Client: The target is the RCK C-terminal domain of the uncharacterized Mycoplasma genitalium protein MG323: HGLENEIINLGNEIIFIRSAVNNKAFFNKRLEEINFRQNTDANIISIMRSNKTVVFPLGPNTEIQPGDIITAVCQQKSLNKYLNYINP

The starting binder is a nanobody: QVQLVESGGGLVQAGGSLRLSCAASESGYIILLMGWFRQAPGPEREFVATIVTDNGRTYYRNSVKGRFTISRDNAKNTVYLQMNNMKPEDTAVYYCAAYSLGRAPPDKLSVYWGQGTQVTVSS

The predicted pose of the binder on its target:
């Protein structure tokens, strides 16, 4: 697939993931509007903007923008939900 | 650079408790996540527990849930592992880890490790 994901498995239980955001429905939406954890059971930890600046820590009013790469953590069982949500 | 110093290991009887500490110092990095791994005699270092530095969310290996608690002192950049009801299978060298982004360039995740602290659980 054309997915741009860097996956670091913390044992067989926890996944640390960096992903390009390709779901255009997220662009210019605040994190609290997206309900990312509610829909995926994954937690977004940081965002790298297209200009290479890093947003950390994140707040509910932080927006997703075109060109963003997110760093997230989730349980192994949630990996497919995460991937389908961020890159439908 | 990220430097990690563990302490608190030692010998404990089965059923007992120990508390590990890991103090982090950094220059030029953002520490996103800290955690504990352990290596017993055998091939692999296994995940034990992790904590997200921003919001304090924790994750545990299933075999330690309910017995171990990871916590963080945000002001001191220090992570703790409280290990209760310890079992002989918990015997291992415990390593602190920090998952970090460099501030220049910020585009690669780097993992930094402490030197390890021995934990031995006697039956």
């Amino acid at each position: 697939h054309g997915l741009e994901n860097e996956i670091i498995n913390l044992g067989n239980e926890i996944i640390f993931i960096r992903s390009a955001v390709n779901n255009k429905a997220f662009f210019n939406k605040r994190l609290e509007e997206i309900n990312f954890r509610q829909n995926t059971d994954a937690n977004i930890i940081s965002i790298m903007r297209s200009n290479k600046t890093v947003v950390f820590p994140l707040g509910p009013n932080t927006e997703i923008q075109p060109g963003d790469i997110i760093t997230a953590v989730c349980q192994q069982k949630s990996l497919n939900k995460y991937l389908n949500y961020i890159n439908p | 650079q990220v430097q990690l110093v563990e302490s608190g290991g030692g010998l404990v009887q089965a059923g007992g408790s120990l508390r590990l500490s890991c103090a982090a110092s950094e220059s030029g990095y953002i520490i996103l996540l800290m955690g504990w791994f352990r290596q017993a005699p055998g091939p692999e270092r296994e995940f034990v527990a992790t904590i997200v530095t921003d919001n304090g969310r924790t994750y545990y290996r299933n075999s330690v849930k309910g017995r171990f608690t990871i916590s963080r002192d945000n002001a001191k950049n220090t992570v703790y592992l409280q290990m209760n009801n310890m079992k002989p299978e918990d015997t291992a060298v415990y390593y602190c880890a920090a998952y970090s982004l460099g501030r220049a360039p910020p585009d690669k995740l780097s993992v930094y490790w402490g030197q390890g602290t021995q934990v031995t659980v006697s039956s």

How does it sit?

Consultant: Every structure and binding change here comes from a computational model of the interface, rather than from measurement. Numbering is sequential along each chain, with no antibody scheme.

The nanobody covers a largely hydrophobic face of the target's strands. In CDR1, L32 and L33 meet target F16, as do Y99 and L109 in CDR3. CDR2 lays V52 against target I45 and Y59 against target I14 and V73. Framework residues F37 and F47 rest on target L10 and I14.

Client: For the first step, does I31L+L33D in the binder's CDR1 tighten or loosen the modelled complex?

Consultant: It loosens it greatly. I31 only grazes target F16's fellow aromatic F56, while L33 sits on target F16 and V73. The variant cannot be placed reliably. Burying a charged aspartate on that greasy patch is the likelier problem, though the swaps are not separated.

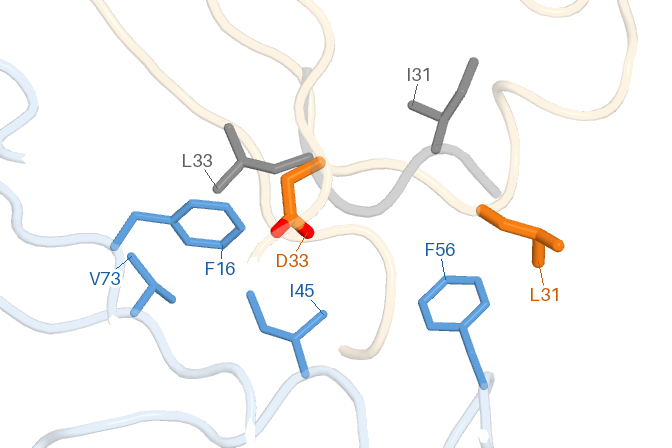
I31L+L33D is laid onto the earlier design's pose, with old side chains gray, new ones orange, and target F16, I45, F56 and V73 blue. The close-ups each come from a single predicted structure, whose polar contacts are dashed; the text goes by what most predictions agree on, which may be fewer bonds.

Client: Is L101Y+P106Y+L109R, in CDR3, an improvement or a regression?

Consultant: A predicted regression. In the baseline, L101 and P106 lean on target V54, and L109 lies against target I8, F16 and R18. No dependable pose emerges for the variant. Two tyrosines may crowd the loop, and the new arginine may repel target R18.

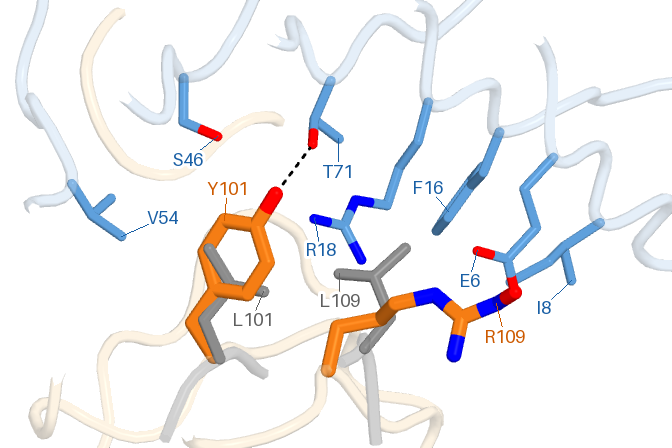
L101Y and L109R are shown with target I8, F16, R18 and V54.

Client: Does L32K in CDR1 make the association less stable?

Consultant: Yes, it is predicted to be less stable. Leucine touches target F16, I45, F56 and T71, of which lysine keeps only I45. Binder I30 and D54 also lose packing. A new salt bridge from binder D107 to target R18 apparently fails to compensate.

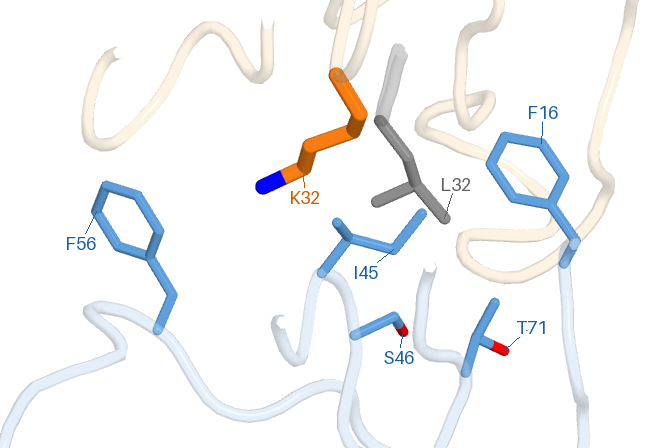
L32K is shown with target F16, I45, F56 and T71.

Client: Is the R57G+Y99L version a better binder than the baseline?

Consultant: Yes, in the prediction, and it becomes the baseline. In CDR2, glycine removes a positive charge close to target R37, and binder Y59 now rests against that arginine and hydrogen-bonds to the backbone of target D41. In CDR3, L99 keeps the tyrosine's contact with target F16 but gives up L10. Less repulsion, a better fit at 99, or both could be responsible.

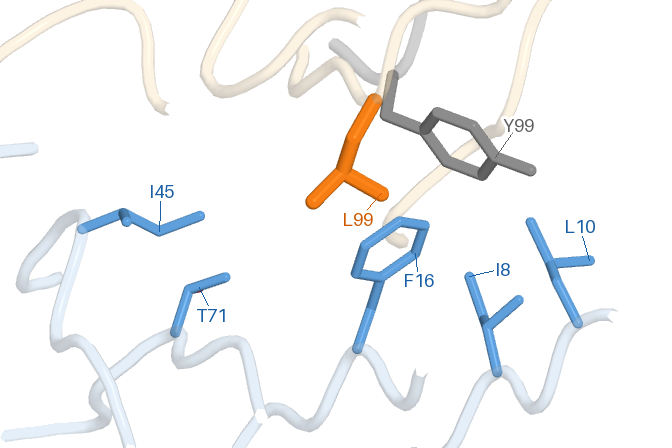
Y99L is shown with target I8, L10 and F16.

Client: Does Y59G in CDR2 tighten or loosen that complex?

Consultant: It loosens the modelled complex sharply. Tyrosine spans target I14, R37, V73, C74 and Q75 and hydrogen-bonds to the backbones of D41 and V73. Glycine makes no lasting contact, which suggests the tyrosine is an anchor.

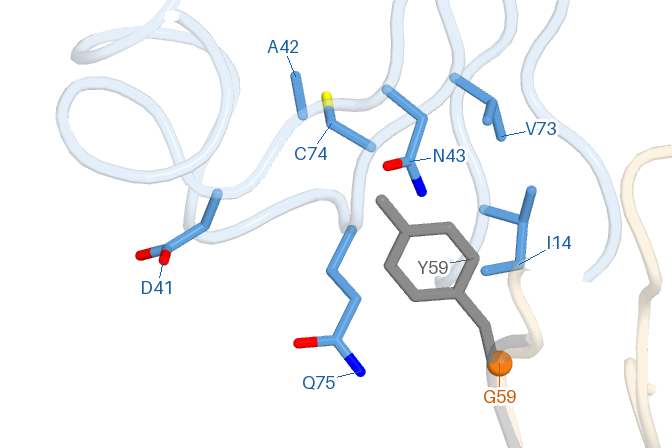
Y59G is shown with target I14, D41, V73 and Q75.

Client: Is K108G in CDR3 a gain or a setback for binding?

Consultant: A computed setback. Lysine merely brushes target E6 and R18, and glycine still brushes R18. However, binder P106 comes away from target M48 and V54. Glycine's flexibility may unsettle the loop, so even a peripheral residue can matter.

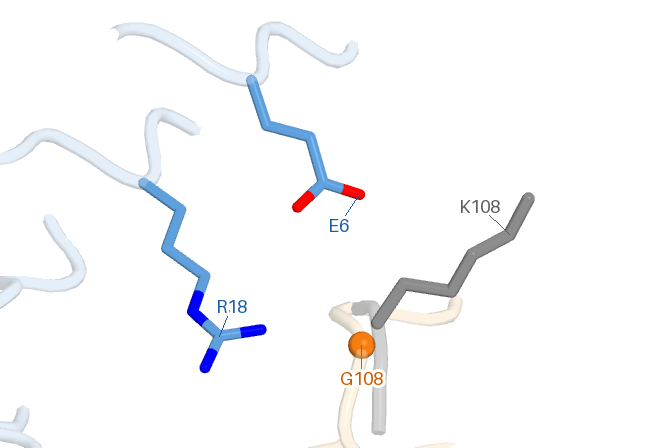
K108G is shown with target E6 and R18.

Client: Does V52R+D54Y in CDR2 destabilize the association?

Consultant: Yes, severely, by the model's account. Binder V52 normally meets target I45, while binder D54 lies on target F56 and P57 and hydrogen-bonds to the L58 backbone. The variant's placement is uncertain, so crowding by two larger side chains is only an inference.

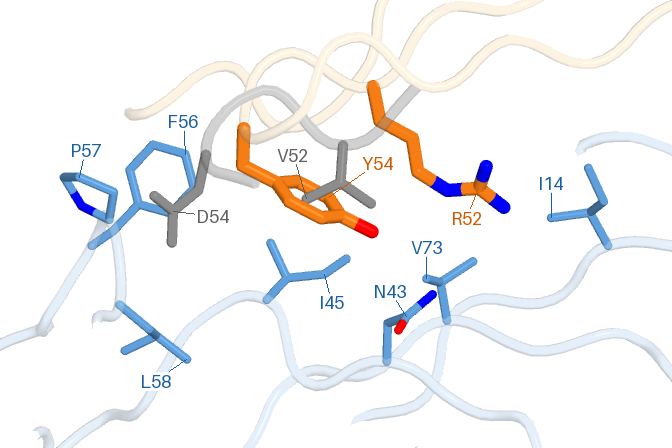
V52R+D54Y is shown with target I45, F56, P57 and L58.

Client: Does V52S+L99S+L101G make a better binder?

Consultant: No, a far poorer one is predicted. S52 trades packing on target I45 for a hydrogen bond to N43, S99 still touches target F16, and G101 lets go of target V54. Binder L33 also loses target F16. Removing three hydrophobic side chains probably leaves too little to cover this face.

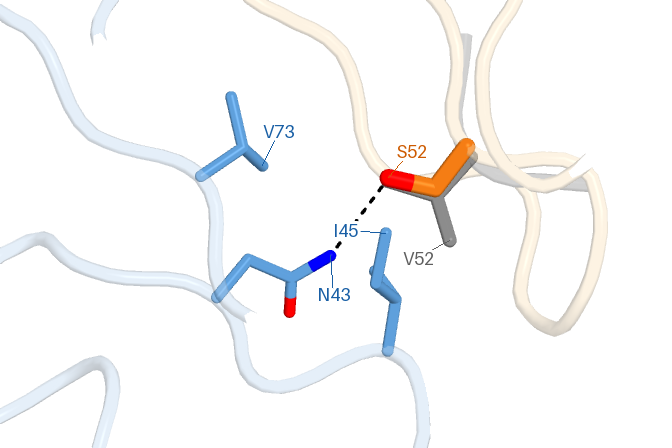
V52S is shown with target N43, I45 and V73.

Client: Does L99S alone tighten or loosen the complex?

Consultant: It loosens it in the model, though less than the triple swap. Serine still reaches target F16 but offers the ring little nonpolar surface. Binder V111 and W113 also lose their respective contacts with target F16 and L10.

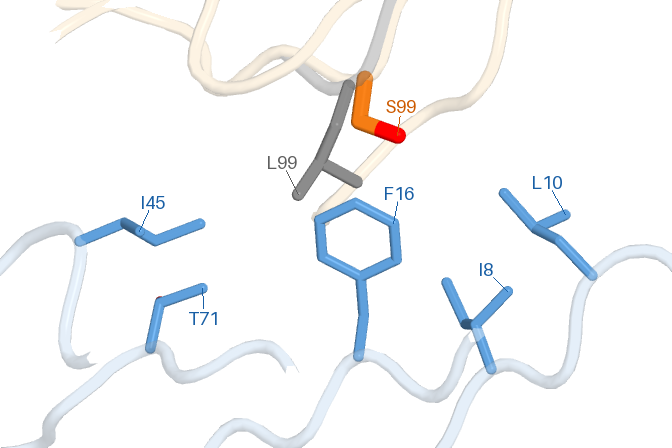
L99S is shown with target L10, F16 and I45.

Client: Is L101W in CDR3 an improvement or a regression?

Consultant: A regression in predicted binding. Tryptophan rests on target V54 just as leucine does. Binder L32 gains target S46, but Y59 loses target R37 and V111 loses target F16. The bulky ring may shift the binder without adding a useful contact of its own.

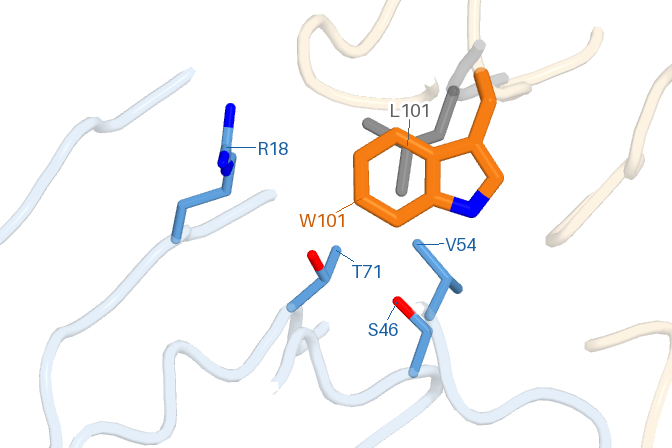
L101W is shown with target R18, S46 and V54.

Client: Does I31Q in CDR1 make the association less stable?

Consultant: Yes, computed stability falls. Either residue only skims target F56, so the direct contacts don't explain it. Neighbouring binder I30 loses target V54, which may reflect a change in loop shape.

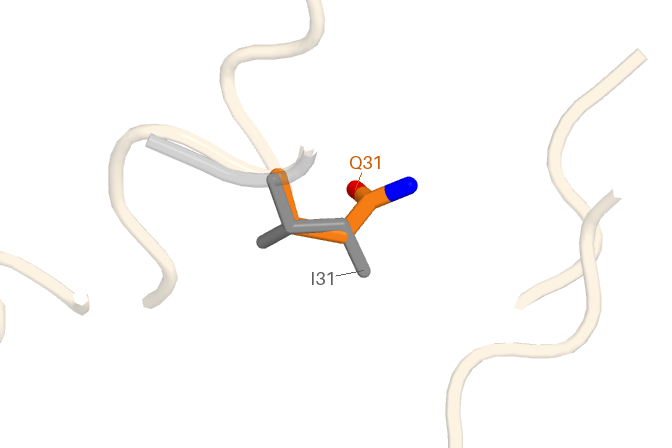
I31Q is shown with no target residue close enough to be drawn.

Client: Does Y59H+P106F+V111L bind better than the baseline?

Consultant: No, it is expected to bind more weakly. H59 keeps target I14 and V73 and hydrogen-bonds to N43, but lacks tyrosine's backbone bonds and wider reach. In CDR3, F106 exchanges target M48 for a backbone hydrogen bond to R18, and L111 loses target I8. Any of these losses could contribute.

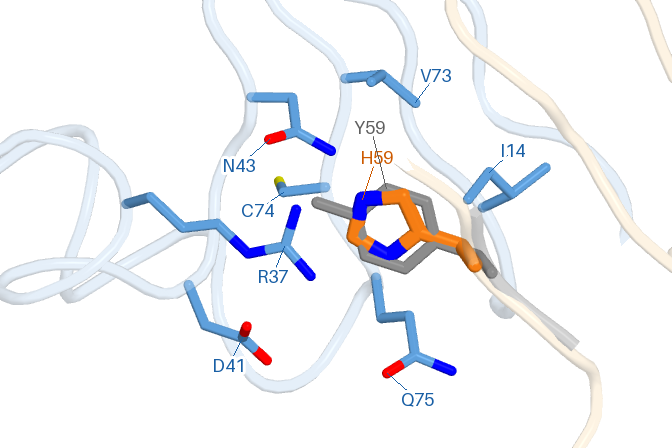
Y59H is shown with target I14, D41, N43 and V73.

Client: Does L32K+D54N+R103V, one swap in each CDR, tighten or loosen the complex?

Consultant: It tightens the modelled complex, and all three swaps join the baseline. K32 gives up target F56 and T71 but stays on I45 and hydrogen-bonds to its backbone. N54 largely withdraws from the target, and position 103 has no stable contact before or after. Binder V52 gains target N43, and framework E44 bonds to target N12.

Since L32K alone is unfavorable in the starting design, its effect may depend on its surroundings, or the other swaps may outweigh it. This step cannot assign the credit.

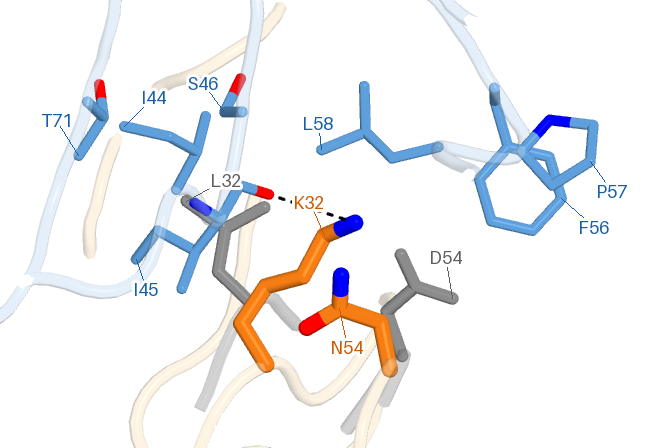
L32K and D54N are shown with target I45, F56, L58 and T71.

Client: Is L101S+D107Y in CDR3 an advance or a regression?

Consultant: A predicted regression. L101 now rests on target S46, a contact serine loses. Y107 retains the backbone hydrogen bond to target R18 and adds one to the backbone of target K52, but forfeits aspartate's salt bridge with R18 and bond to S46. The cost could come from either swap.

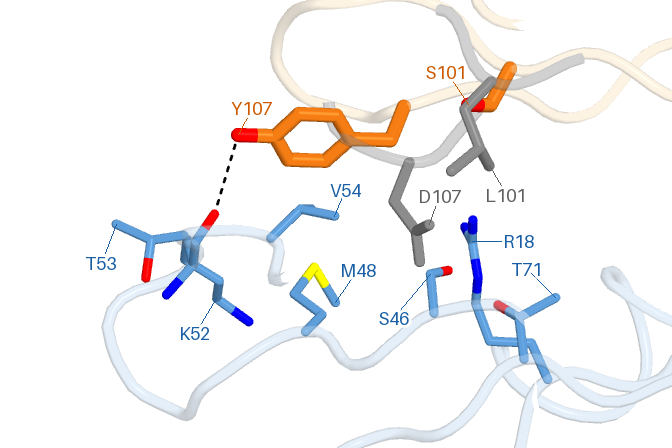
L101S+D107Y is shown with target R18, S46, M48 and K52.

Client: Does L99V make the association less stable?

Consultant: No, it is predicted to become more stable, so V99 enters the baseline. Both residues touch target F16, and binder D107 actually loses contacts, including its salt bridge. The contacts don't explain the gain. Perhaps the compact, beta-branched valine suits the backbone at the base of CDR3.

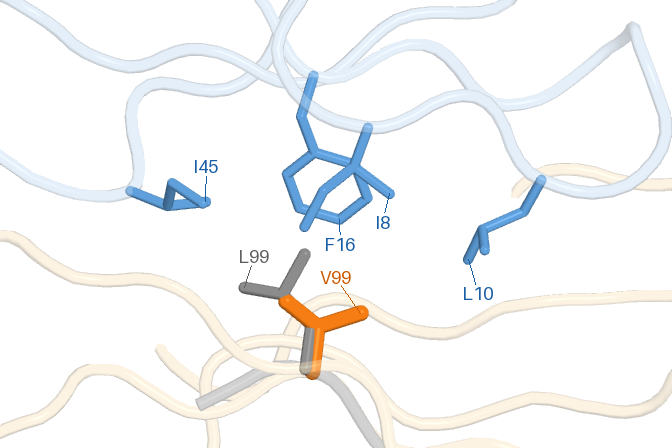
L99V is shown with target I8, L10, F16 and I45.

Client: Is the V99S version a better binder?

Consultant: No, the model makes it a poorer one. Contact with target F16 persists, but serine is polar. Together with L99S, this suggests that position 99 needs hydrophobic character, and that smallness alone is not enough.

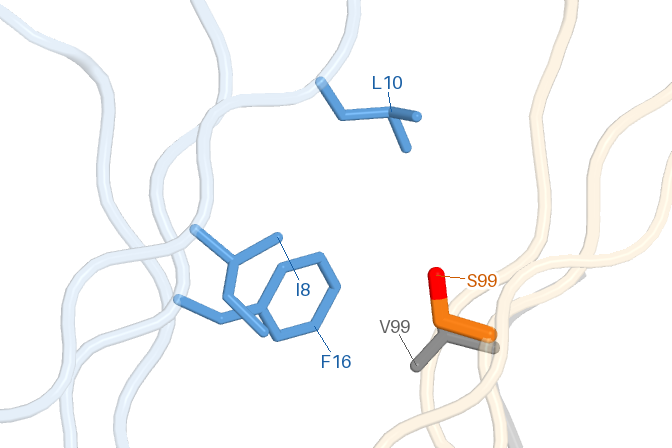
V99S is shown with target I8, L10 and F16.

Client: Does K32L+V52R tighten or loosen the complex?

Consultant: It loosens the predicted complex greatly. L32 regains target F16 and F56 but loses the bond to the I45 backbone. R52 touches target N43 as valine does, yet binder N55 loses its bond there, Y59 loses its bond to target D41, and L33 leaves target V73. Both steps containing V52R fare very badly, which suggests arginine fits poorly, although neither isolates it.

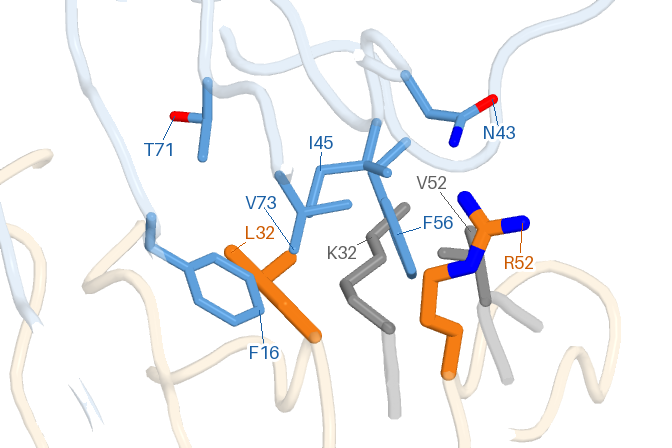
K32L+V52R is shown with target F16, N43, I45 and F56.

Client: Is L33V in CDR1 an improvement or a regression?

Consultant: Neither; predicted binding is on par, and the baseline keeps L33. Valine holds target F16 but no longer reaches V73. Binder D107 recovers its salt bridge with target R18, while E44 loses its bond to target N12. A smaller hydrophobic residue seems tolerated here.

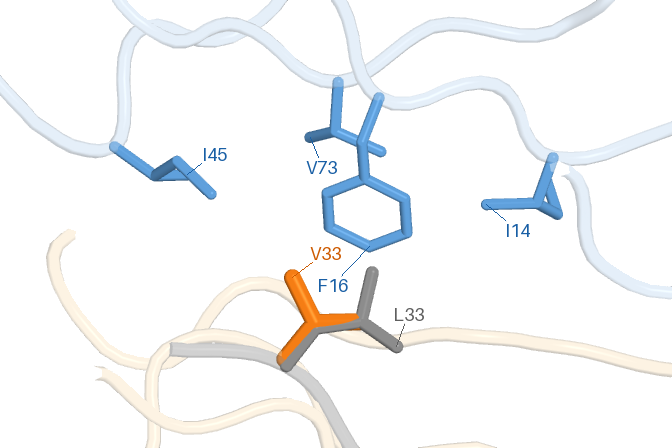
L33V is shown with target F16 and V73.

Client: Which design is best overall?

Consultant: The one carrying L32K+D54N+R57G+Y99V+R103V, which has a confidently modelled interface and is predicted to bind far better than the start: QVQLVESGGGLVQAGGSLRLSCAASESGYIIKLMGWFRQAPGPEREFVATIVTNNGGTYYRNSVKGRFTISRDNAKNTVYLQMNNMKPEDTAVYYCAAVSLGVAPPDKLSVYWGQGTQVTVSS

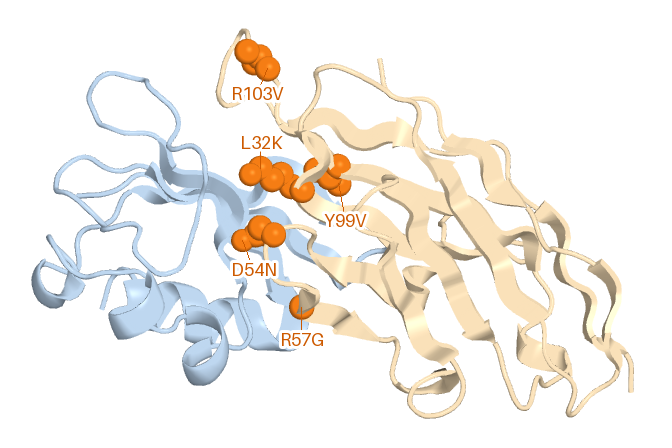
The whole final complex is shown with the target pale blue, the binder pale orange, and side chains that differ from the start as orange spheres.

Client: So what does this target want from a binder?

Consultant: The predictions favor hydrophobic cover over target I8, L10, I14 and F16, supplied by binder L33, V99, L109 and V111 with framework F37 and F47. At 99, valine does better than leucine, and serine does worse than either. At 33, leucine or valine serves. They also favor tyrosine at 59, which combines broad packing with hydrogen bonds to the target backbone.

Around that core, binder K32, N55 and D107 hydrogen-bond to target I45, N43 and R18, respectively. K32, N54, G57 and V103 have support only in combination, so they are best carried with their partner swaps.

The predictions argue against glycine at 59 or 108, tryptophan at 101 and glutamine at 31. Less certainly, since the evidence comes from combined swaps, they disfavor charge at 33 or 109, arginine at 52, and a positive side chain facing target R37.